Client: One aspartate stands out on this target, a SixA phosphatase family protein from Acetobacteraceae: it sits just past a strand, hydrogen-bonded to a loop of my minibinder.

The target sequence is: MSSTPPLRQLLLLRHAKATASDPGPAGDNNDHARDLAERGRHDASSMGRILRRQSLRPDMALVSSSRRTVRTWEMLGRFDDPQPAVLVSDRLYLAEPPELLSAIRDVPDTVQTLLVIGHNPGLHQLALQLAGEAAPSSLRAGLSTSTMVRLAVESGWAALGEATLAVLEQIRP

The starting binder is: MERYERRDDNGVLEITLDDDGNLYAIYRPRSSSSNDYIKFRRARVRRLDEDTFEEVADFLEELVRRLLR

The two are predicted to dock like this:
Amino acid sequence: MSSTPPLRQLLLLRHAKATASDPGPAGDNNDHARDLAERGRHDASSMGRILRRQSLRPDMALVSSSRRTVRTWEMLGRFDDPQPAVLVSDRLYLAEPPELLSAIRDVPDTVQTLLVIGHNPGLHQLALQLAGEAAPSSLRAGLSTSTMVRLAVESGWAALGEATLAVLEQIRP
Amino acid sequence: MERYERRDDNGVLEITLDDDGNLYAIYRPRSSSSNDYIKFRRARVRRLDEDTFEEVADFLEELVRRLLR
């Protein structure tokens, strides 16, 4: 009978709903600076409350440098101490699965609960890749804004992806 | 409020201790993109003494070495 909780867990959170990209007068694209929409702020706050109620407190967060991902992190609110260390980096901005995986593999093994806040399609694709053929139908159907996937990690972070991970749940705000 | 800054070849470390005992640290690597940083908060800190500073600095510098290489 196996009921031992996983040694580590990975929380993949797609940023909350952002304002639409609206080309400026010169036709520029300011995607990095797009902020959360009102619904997005509400959803991110709701996700924060769910995480606290379920005692899913991250030890560390890796956050894409864009405003919408940083603001999603901020709207989650405060966790019980000790607060997680937070990396904000361009490395995660619109990153595809190989870059996301590389960043996660660099995380120290002392981290037990890792939160990653990023973007689709890369974040959803990474979740599917990690879950493998056993990915639940809910995950195959998509990963909407403000939705989190929780995956069991049986290894150290450097070995992540060498074996498939169990999907423990998919949490919507 | 106490504030300390250390600037070296690797980046800039800023540590602030507020009157409520909250220590805030942020490290901005010099050679990384302008958008990269690591931050950390610790509660119930009485003083920003040399031992506390070294512990926080060592912690953040190790994270930078691993995550922002």

How do they fit together?

Consultant: Every structure and binding outcome here is a computational prediction, with no assay behind it. That aspartate is target Asp90, met by binder Ser33, Asn35 and Asp36. The binder's fourth strand pairs with the target strand carrying Val86 and Val88, while its helix covers target Met60, Leu87 and Pro108. Each round makes replacements in the incumbent, the best binder so far.

Client: Round one makes Lys39Ile and Ala43Ser in the fourth strand, and Arg44Asn just beyond. Lys39 rests against target Val86 and pairs with its backbone, Ala43 grazes target Asp81, and Arg44 has no lasting contact. What happens?

Consultant: Computed binding goes up, and this becomes the incumbent. Ile39 keeps the backbone bond without the packing, Ser43 hydrogen-bonds to target Asp81, and Asn44 brushes it. The added bond and isoleucine's preference for strands may both help, but their effects cannot be separated.

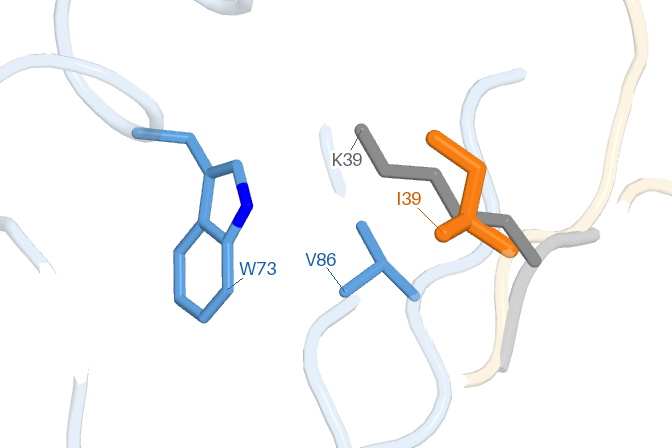
Lys39Ile near target Trp73 and Val86, with the old side chain gray, the new one orange and target residues blue. Here and below, any dashes link polar atoms that lie close in one sampled model; some don't hold up in repeat predictions, and the text doesn't count them.

Client: What about Asp36Phe with Arg66Tyr? Loop residue Asp36 hydrogen-bonds to target Ser89 and the Asp90 backbone. Helix residue Arg66 bonds to the backbone of target Asp106 and Val107 and lies against Pro108.

Consultant: That is a far poorer predicted binder, with no reliable placement on the target. The aromatic rings probably cannot reproduce those polar contacts.

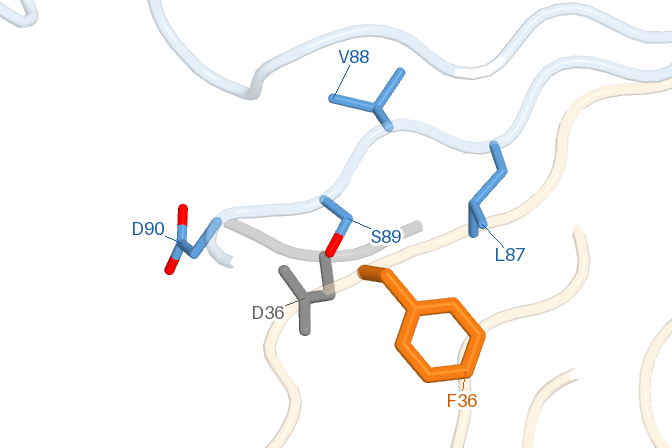
Asp36Phe beside target Leu87, Val88, Ser89 and Asp90.

Client: And Ser32Tyr with Phe40Lys? Ser32 is in a loop without a steady partner, while Phe40, on the pairing strand, touches target Ala85.

Consultant: Computed binding goes down sharply, and no dependable complex emerges. Putting a charge where a ring covers a small nonpolar residue is a plausible cause, although Tyr32 could contribute.

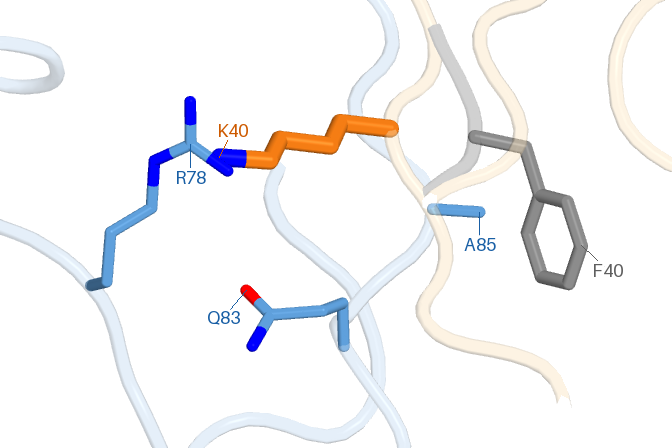
Phe40Lys, overlaid on the incumbent's pose, near target Arg78, Gln83 and Ala85.

Client: Round four combines Ser43Asn, Leu63Val and Leu68Phe. Ser43 bonds to target Asp81, helical Leu63 nestles against target Met60 and Pro108, and Leu68, in the tail, touches target Leu87.

Consultant: The result is a much poorer predicted binder. Asn43 bonds to target Arg78 instead, and Phe68 still touches Leu87, but Val63 loses its contacts, and binder Arg66 and Leu67 let go of target Val107. Valine may be too short to seat the helix.

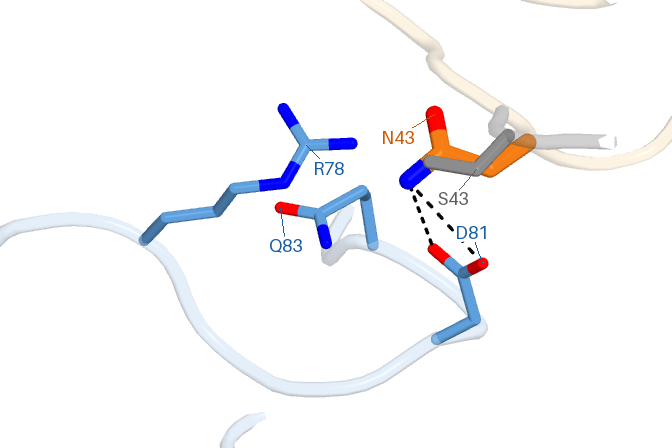
Ser43Asn among target Arg78, Asp81 and Gln83.

Client: How do Phe40Gln and Arg69Val fare? Phe40 covers target Ala85, and the terminal Arg69 forms a salt bridge with target Asp106.

Consultant: Computed binding goes down. Gln40 only skims target Gln83, Pro84 and Ala85, and Val69 has no stable partner. Elsewhere, binder Asn35 gains a backbone bond to target Asp90 as Ser33 loses its bond, and Ile39 settles against target Val86. The lost ring packing and charge pair probably outweigh those gains.

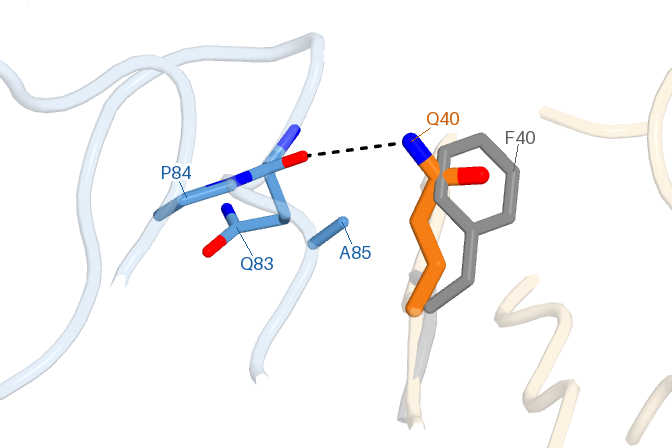
Phe40Gln alongside target Gln83, Pro84 and Ala85.

Client: Next come Asp36Glu, Arg41His and Leu68Tyr. Asp36 bonds to target Ser89 and Asp90, strand residue Arg41 lies against target Gln83 and the similarly charged Arg78, and Leu68 meets target Leu87.

Consultant: This is a far poorer predicted binder, whose position is too uncertain for contacts to explain why. Glutamate keeps the charge, but its extra length might misplace the loop's hydrogen bonds.

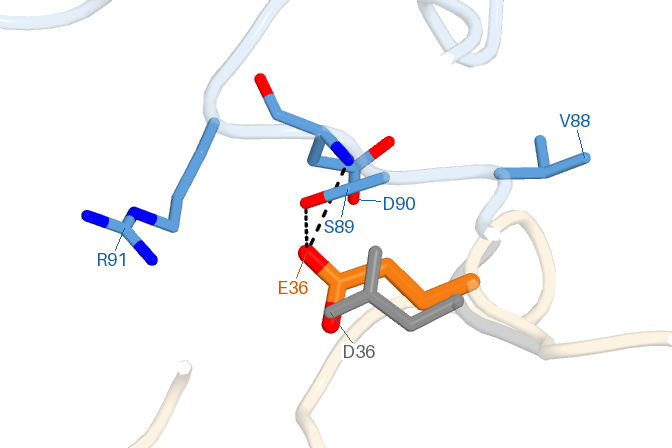
Asp36Glu near target Val88, Ser89, Asp90 and Arg91.

Client: Suppose the helix takes Leu63Met and Arg66Glu. Both original residues touch target Pro108, with Leu63 also reaching Met60 and Arg66 bonding to the target backbone.

Consultant: Computed binding goes down a long way. Met63 retains only target Met60, Glu66 only Pro108, and binder Leu67 loses its backbone bond to target Arg91. Unlike arginine, glutamate cannot donate hydrogen bonds to backbone carbonyls, and it may be repelled by target Asp106.

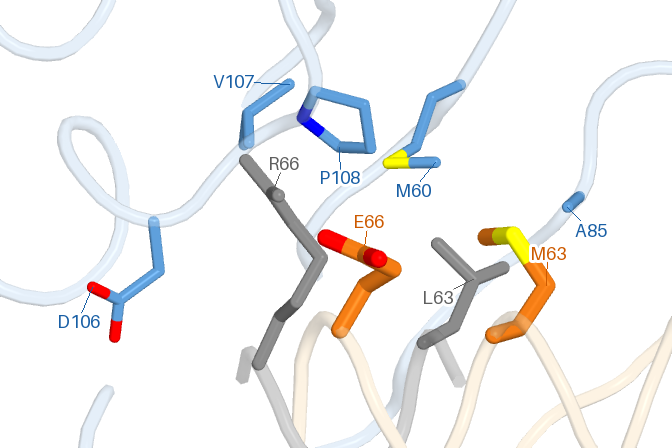
Arg66Glu and Leu63Met with target Met60, Asp106, Val107 and Pro108.

Client: Round eight has Asp36Asn, Ile38Met and Phe40Val. Asp36 bonds to target Ser89 and Asp90, while along the strand Ile38 meets target Leu87 and Phe40 meets Ala85.

Consultant: Together they give a much poorer predicted binder. Met38 touches target Val86 and Leu87, and Val40 keeps Ala85. Asn36 holds the Asp90 backbone but loses the Ser89 bond. Binder Ser33 and Leu67 also lose hydrogen bonds, and Arg69 approaches the positive target Arg91. With packing preserved, the disturbed polar contacts seem the likelier cause.

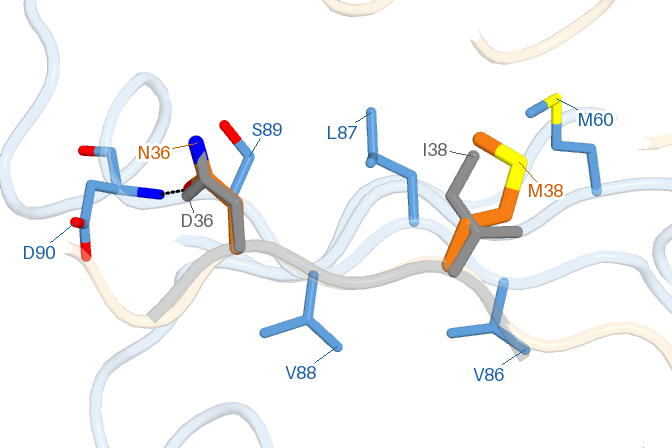
Asp36Asn and Ile38Met beside target Val86, Leu87, Ser89 and Asp90.

Client: What if Leu63Met accompanies Arg69Val? Leu63 spans target Met60 and Pro108, and Arg69 pairs with target Asp106.

Consultant: Computed binding goes down steeply. Met63 now touches only Pro108, and the salt bridge disappears. Neither methionine nor valine spans both target residues in these rounds, suggesting that leucine's shape matters, though it is never replaced alone.

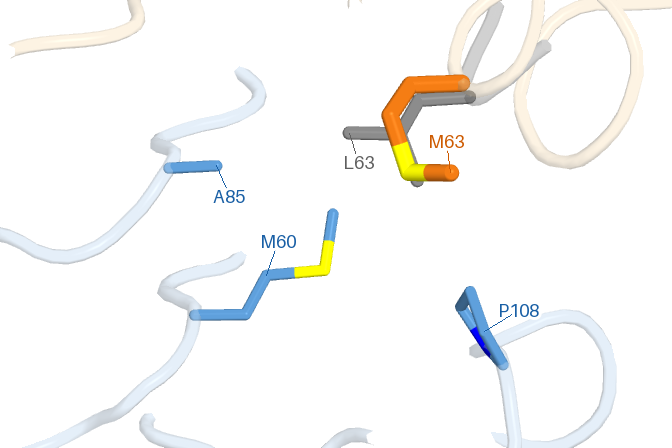
Leu63Met near target Met60, Ala85 and Pro108.

Client: Round ten makes Tyr4Arg in the first strand and Ser32Lys in the loop. Neither original residue steadily touches the target.

Consultant: This is a better predicted binder and becomes the incumbent, with round one's replacements retained. Neither new side chain makes a lasting contact, so the interface does not explain the gain. Longer-range attraction to the target's acidic residues is only a possibility.

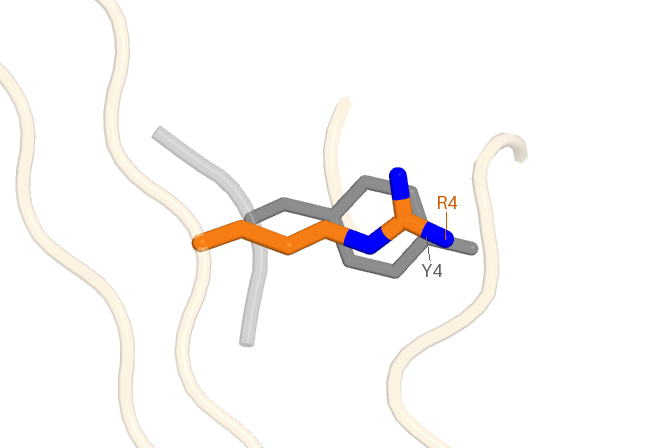
Tyr4Arg, with no target residue close enough to be drawn.

Client: How about Tyr37Ile with Arg66Ile? Tyr37 pairs its backbone with target Val88 and leans against it; Arg66 bonds to the backbone of target Asp106 and Val107.

Consultant: Computed binding goes down heavily. Ile37 keeps the strand pairing but loses the packing, and Ile66 merely grazes target Asp106 and Pro108. Isoleucine probably lacks the reach for either job, and its side chain offers no hydrogen bonds.

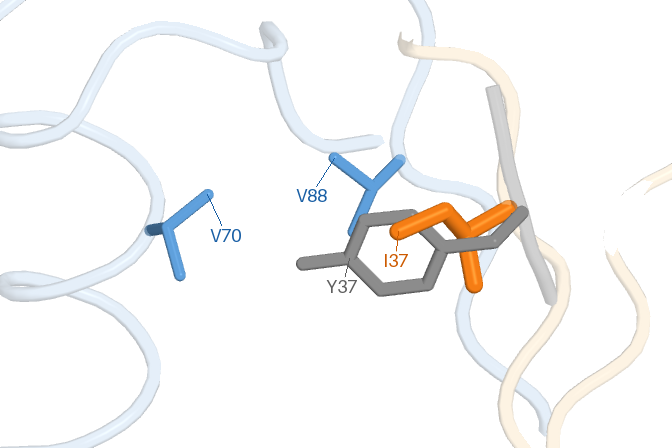
Tyr37Ile next to target Val70 and Val88.

Client: Then Arg41Val, Arg66Gln and Arg69Leu? Arg41 touches target Gln83 near Arg78, Arg66 grips the target backbone, and Arg69 pairs with target Asp106.

Consultant: They make a poorer predicted binder. Val41 keeps Gln83, Gln66 keeps only target Pro108, Leu69 is disengaged, and binder Phe59 leaves target Ala85. Any relief from repulsion near Arg78 apparently fails to repay the lost bonds.

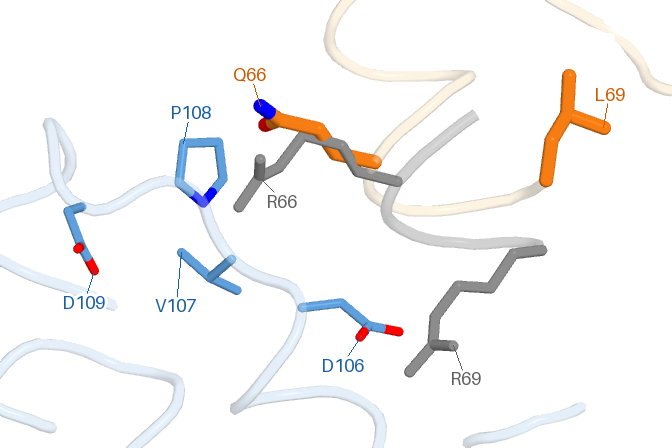
Arg66Gln and Arg69Leu by target Asp106, Val107, Pro108 and Asp109.

Client: Round thirteen pairs Tyr37Arg with Ile38Leu, where the strand rests on target Val88 and Leu87, respectively.

Consultant: Computed binding goes down. Both new residues keep those contacts, and the strand pairing survives, although binder Arg41 slips off target Gln83. The contacts offer little explanation for this result.

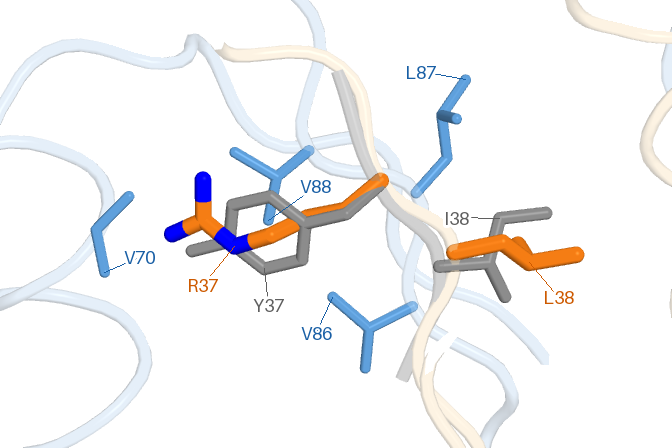
Tyr37Arg and Ile38Leu with target Val70, Val86, Leu87 and Val88.

Client: What follows from Asp36Arg and Tyr37Asp? The original aspartate bonds to target Ser89 and Asp90, and the tyrosine covers target Val88.

Consultant: A far poorer predicted binder, with no trustworthy docking arrangement. Arginine may be too long for the loop's bonds, while aspartate generally suits neither strands nor nonpolar neighbours.

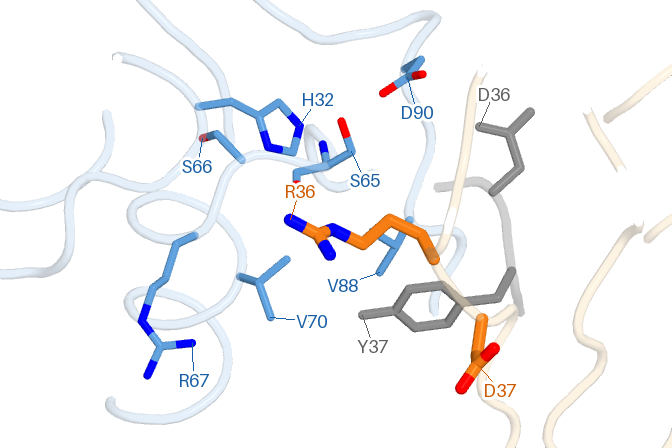
Asp36Arg and Tyr37Asp, overlaid on the incumbent's pose, near target residues including Arg67, Val70, Val88 and Asp90.

Client: Consider Ser43Pro with Arg66Asn. In the incumbent, Ser43 bonds to target Asp81 and Gln83, and Arg66 to target Asp106 and Val107.

Consultant: Here computed binding goes down. Pro43 touches Asp81 without bonding, Asn66 just brushes target Asp106 and Pro108, and binder Phe59 loses target Ala85. Missing hydrogen bonds at both sites are the likely cost.

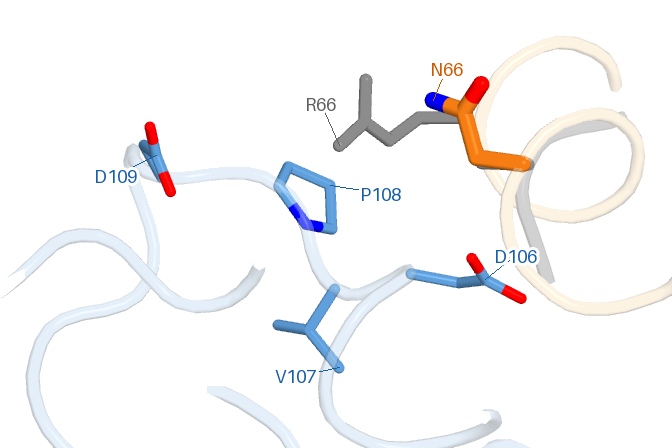
Arg66Asn facing target Asp106, Val107, Pro108 and Asp109.

Client: And Asp36Phe with Arg66Trp? Those positions supply the bonds around target Ser89 and Asp106, respectively.

Consultant: Computed binding goes down drastically, and the binder's placement is unresolved. As in round two, bulky rings seem ill suited to these polar roles, but Asp36Phe appears in both rounds and could account for both results.

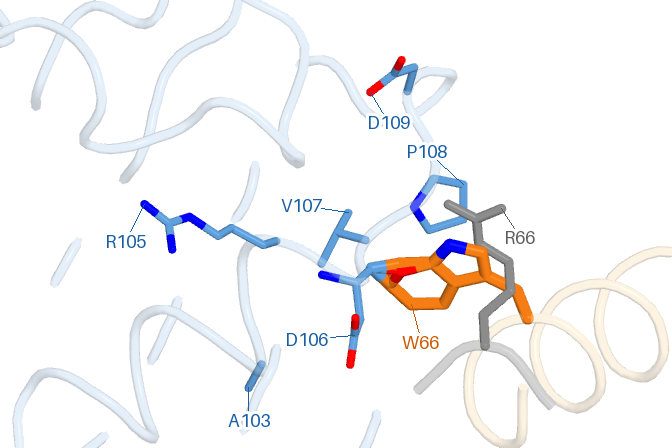
Arg66Trp near target Arg105, Asp106, Val107 and Pro108.

Client: Round seventeen brings Asp36Lys, Tyr37Phe and Arg41Tyr. Asp36 bonds to target Ser89 and Asp90, Tyr37 lies on target Val88, and Arg41 on target Gln83.

Consultant: The variant is a much poorer predicted binder, without a credible bound arrangement. Lysine cannot accept hydrogen bonds as aspartate does, which may matter, and the value of the tyrosine hydroxyl remains unknown.

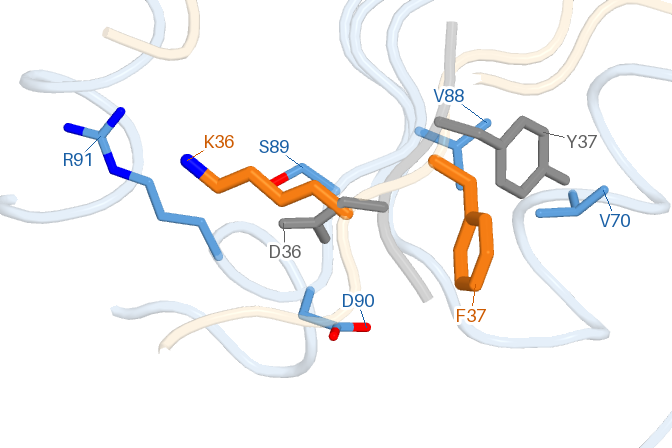
Asp36Lys and Tyr37Phe beside target Val70, Val88, Ser89 and Asp90.

Client: What of Asp9Glu in a loop, Tyr27Phe in the third strand and Glu50Asp in the helix? None of the originals has a steady target contact.

Consultant: Computed binding is essentially unchanged, so the incumbent stays. The new residues also remain off the interface, though binder Ser33 loses its packing against target Asp90. Such conservative replacements probably disturb little.

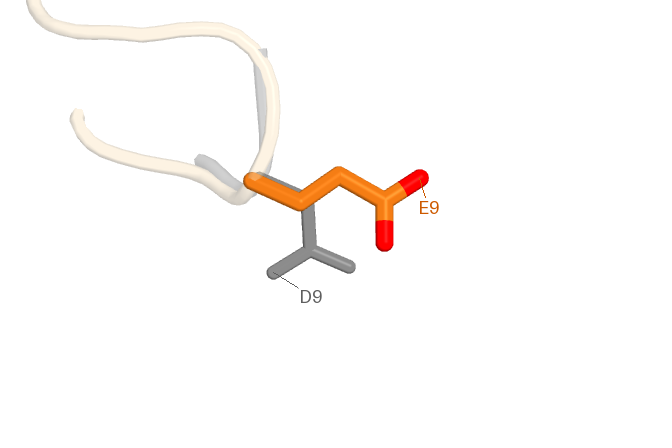
Asp9Glu, with no target residue near enough to show.

Client: Which design comes out best overall?

Consultant: The incumbent from round ten, a better predicted binder than the start, with a confidently modelled interface. It carries Tyr4Arg, Ser32Lys, Lys39Ile, Ala43Ser and Arg44Asn.

Its sequence is: MERRERRDDNGVLEITLDDDGNLYAIYRPRSKSSNDYIIFRRSNVRRLDEDTFEEVADFLEELVRRLLR

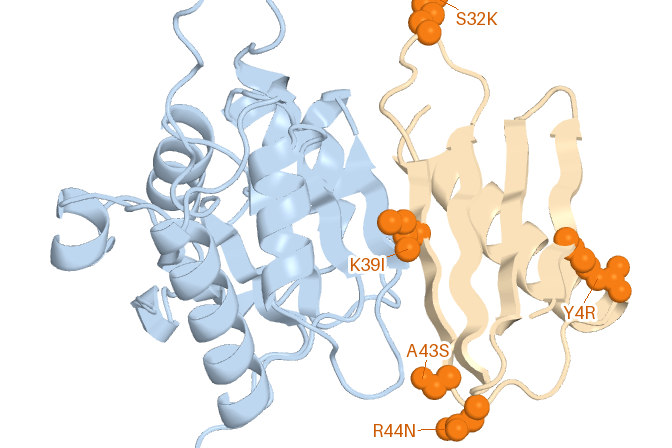
The whole final complex, with the target pale blue, the binder pale orange and side chains that differ from the start as orange spheres.

Client: So what does this target want from a binder?

Consultant: The predictions favor a paired strand with nonpolar packing, secured by polar contacts at its ends. Binder Tyr37 and Ile39 pair with target Val88 and Val86, while Ile38 and Phe40 cover target Leu87 and Ala85. At one end, short polar binder residues Ser33, Asn35 and Asp36 engage target Ser89 and Asp90. At the other, binder Ser43 offers a hydroxyl to target Asp81 and Gln83.

Along the helix and tail, they favor hydrophobic Phe59, Leu67 and Leu68, with Leu63 spanning target Met60 and Pro108. Binder Arg66 supplies a long hydrogen-bond donor for the target backbone, and Arg69 a positive partner for target Asp106.

They disfavor resizing or changing the charge of binder Asp36, reshaping Leu63, putting polar residues in place of Phe40, and giving up Tyr37, Arg66 or Arg69. Because every round combines replacements, each of these single-position preferences remains an inference.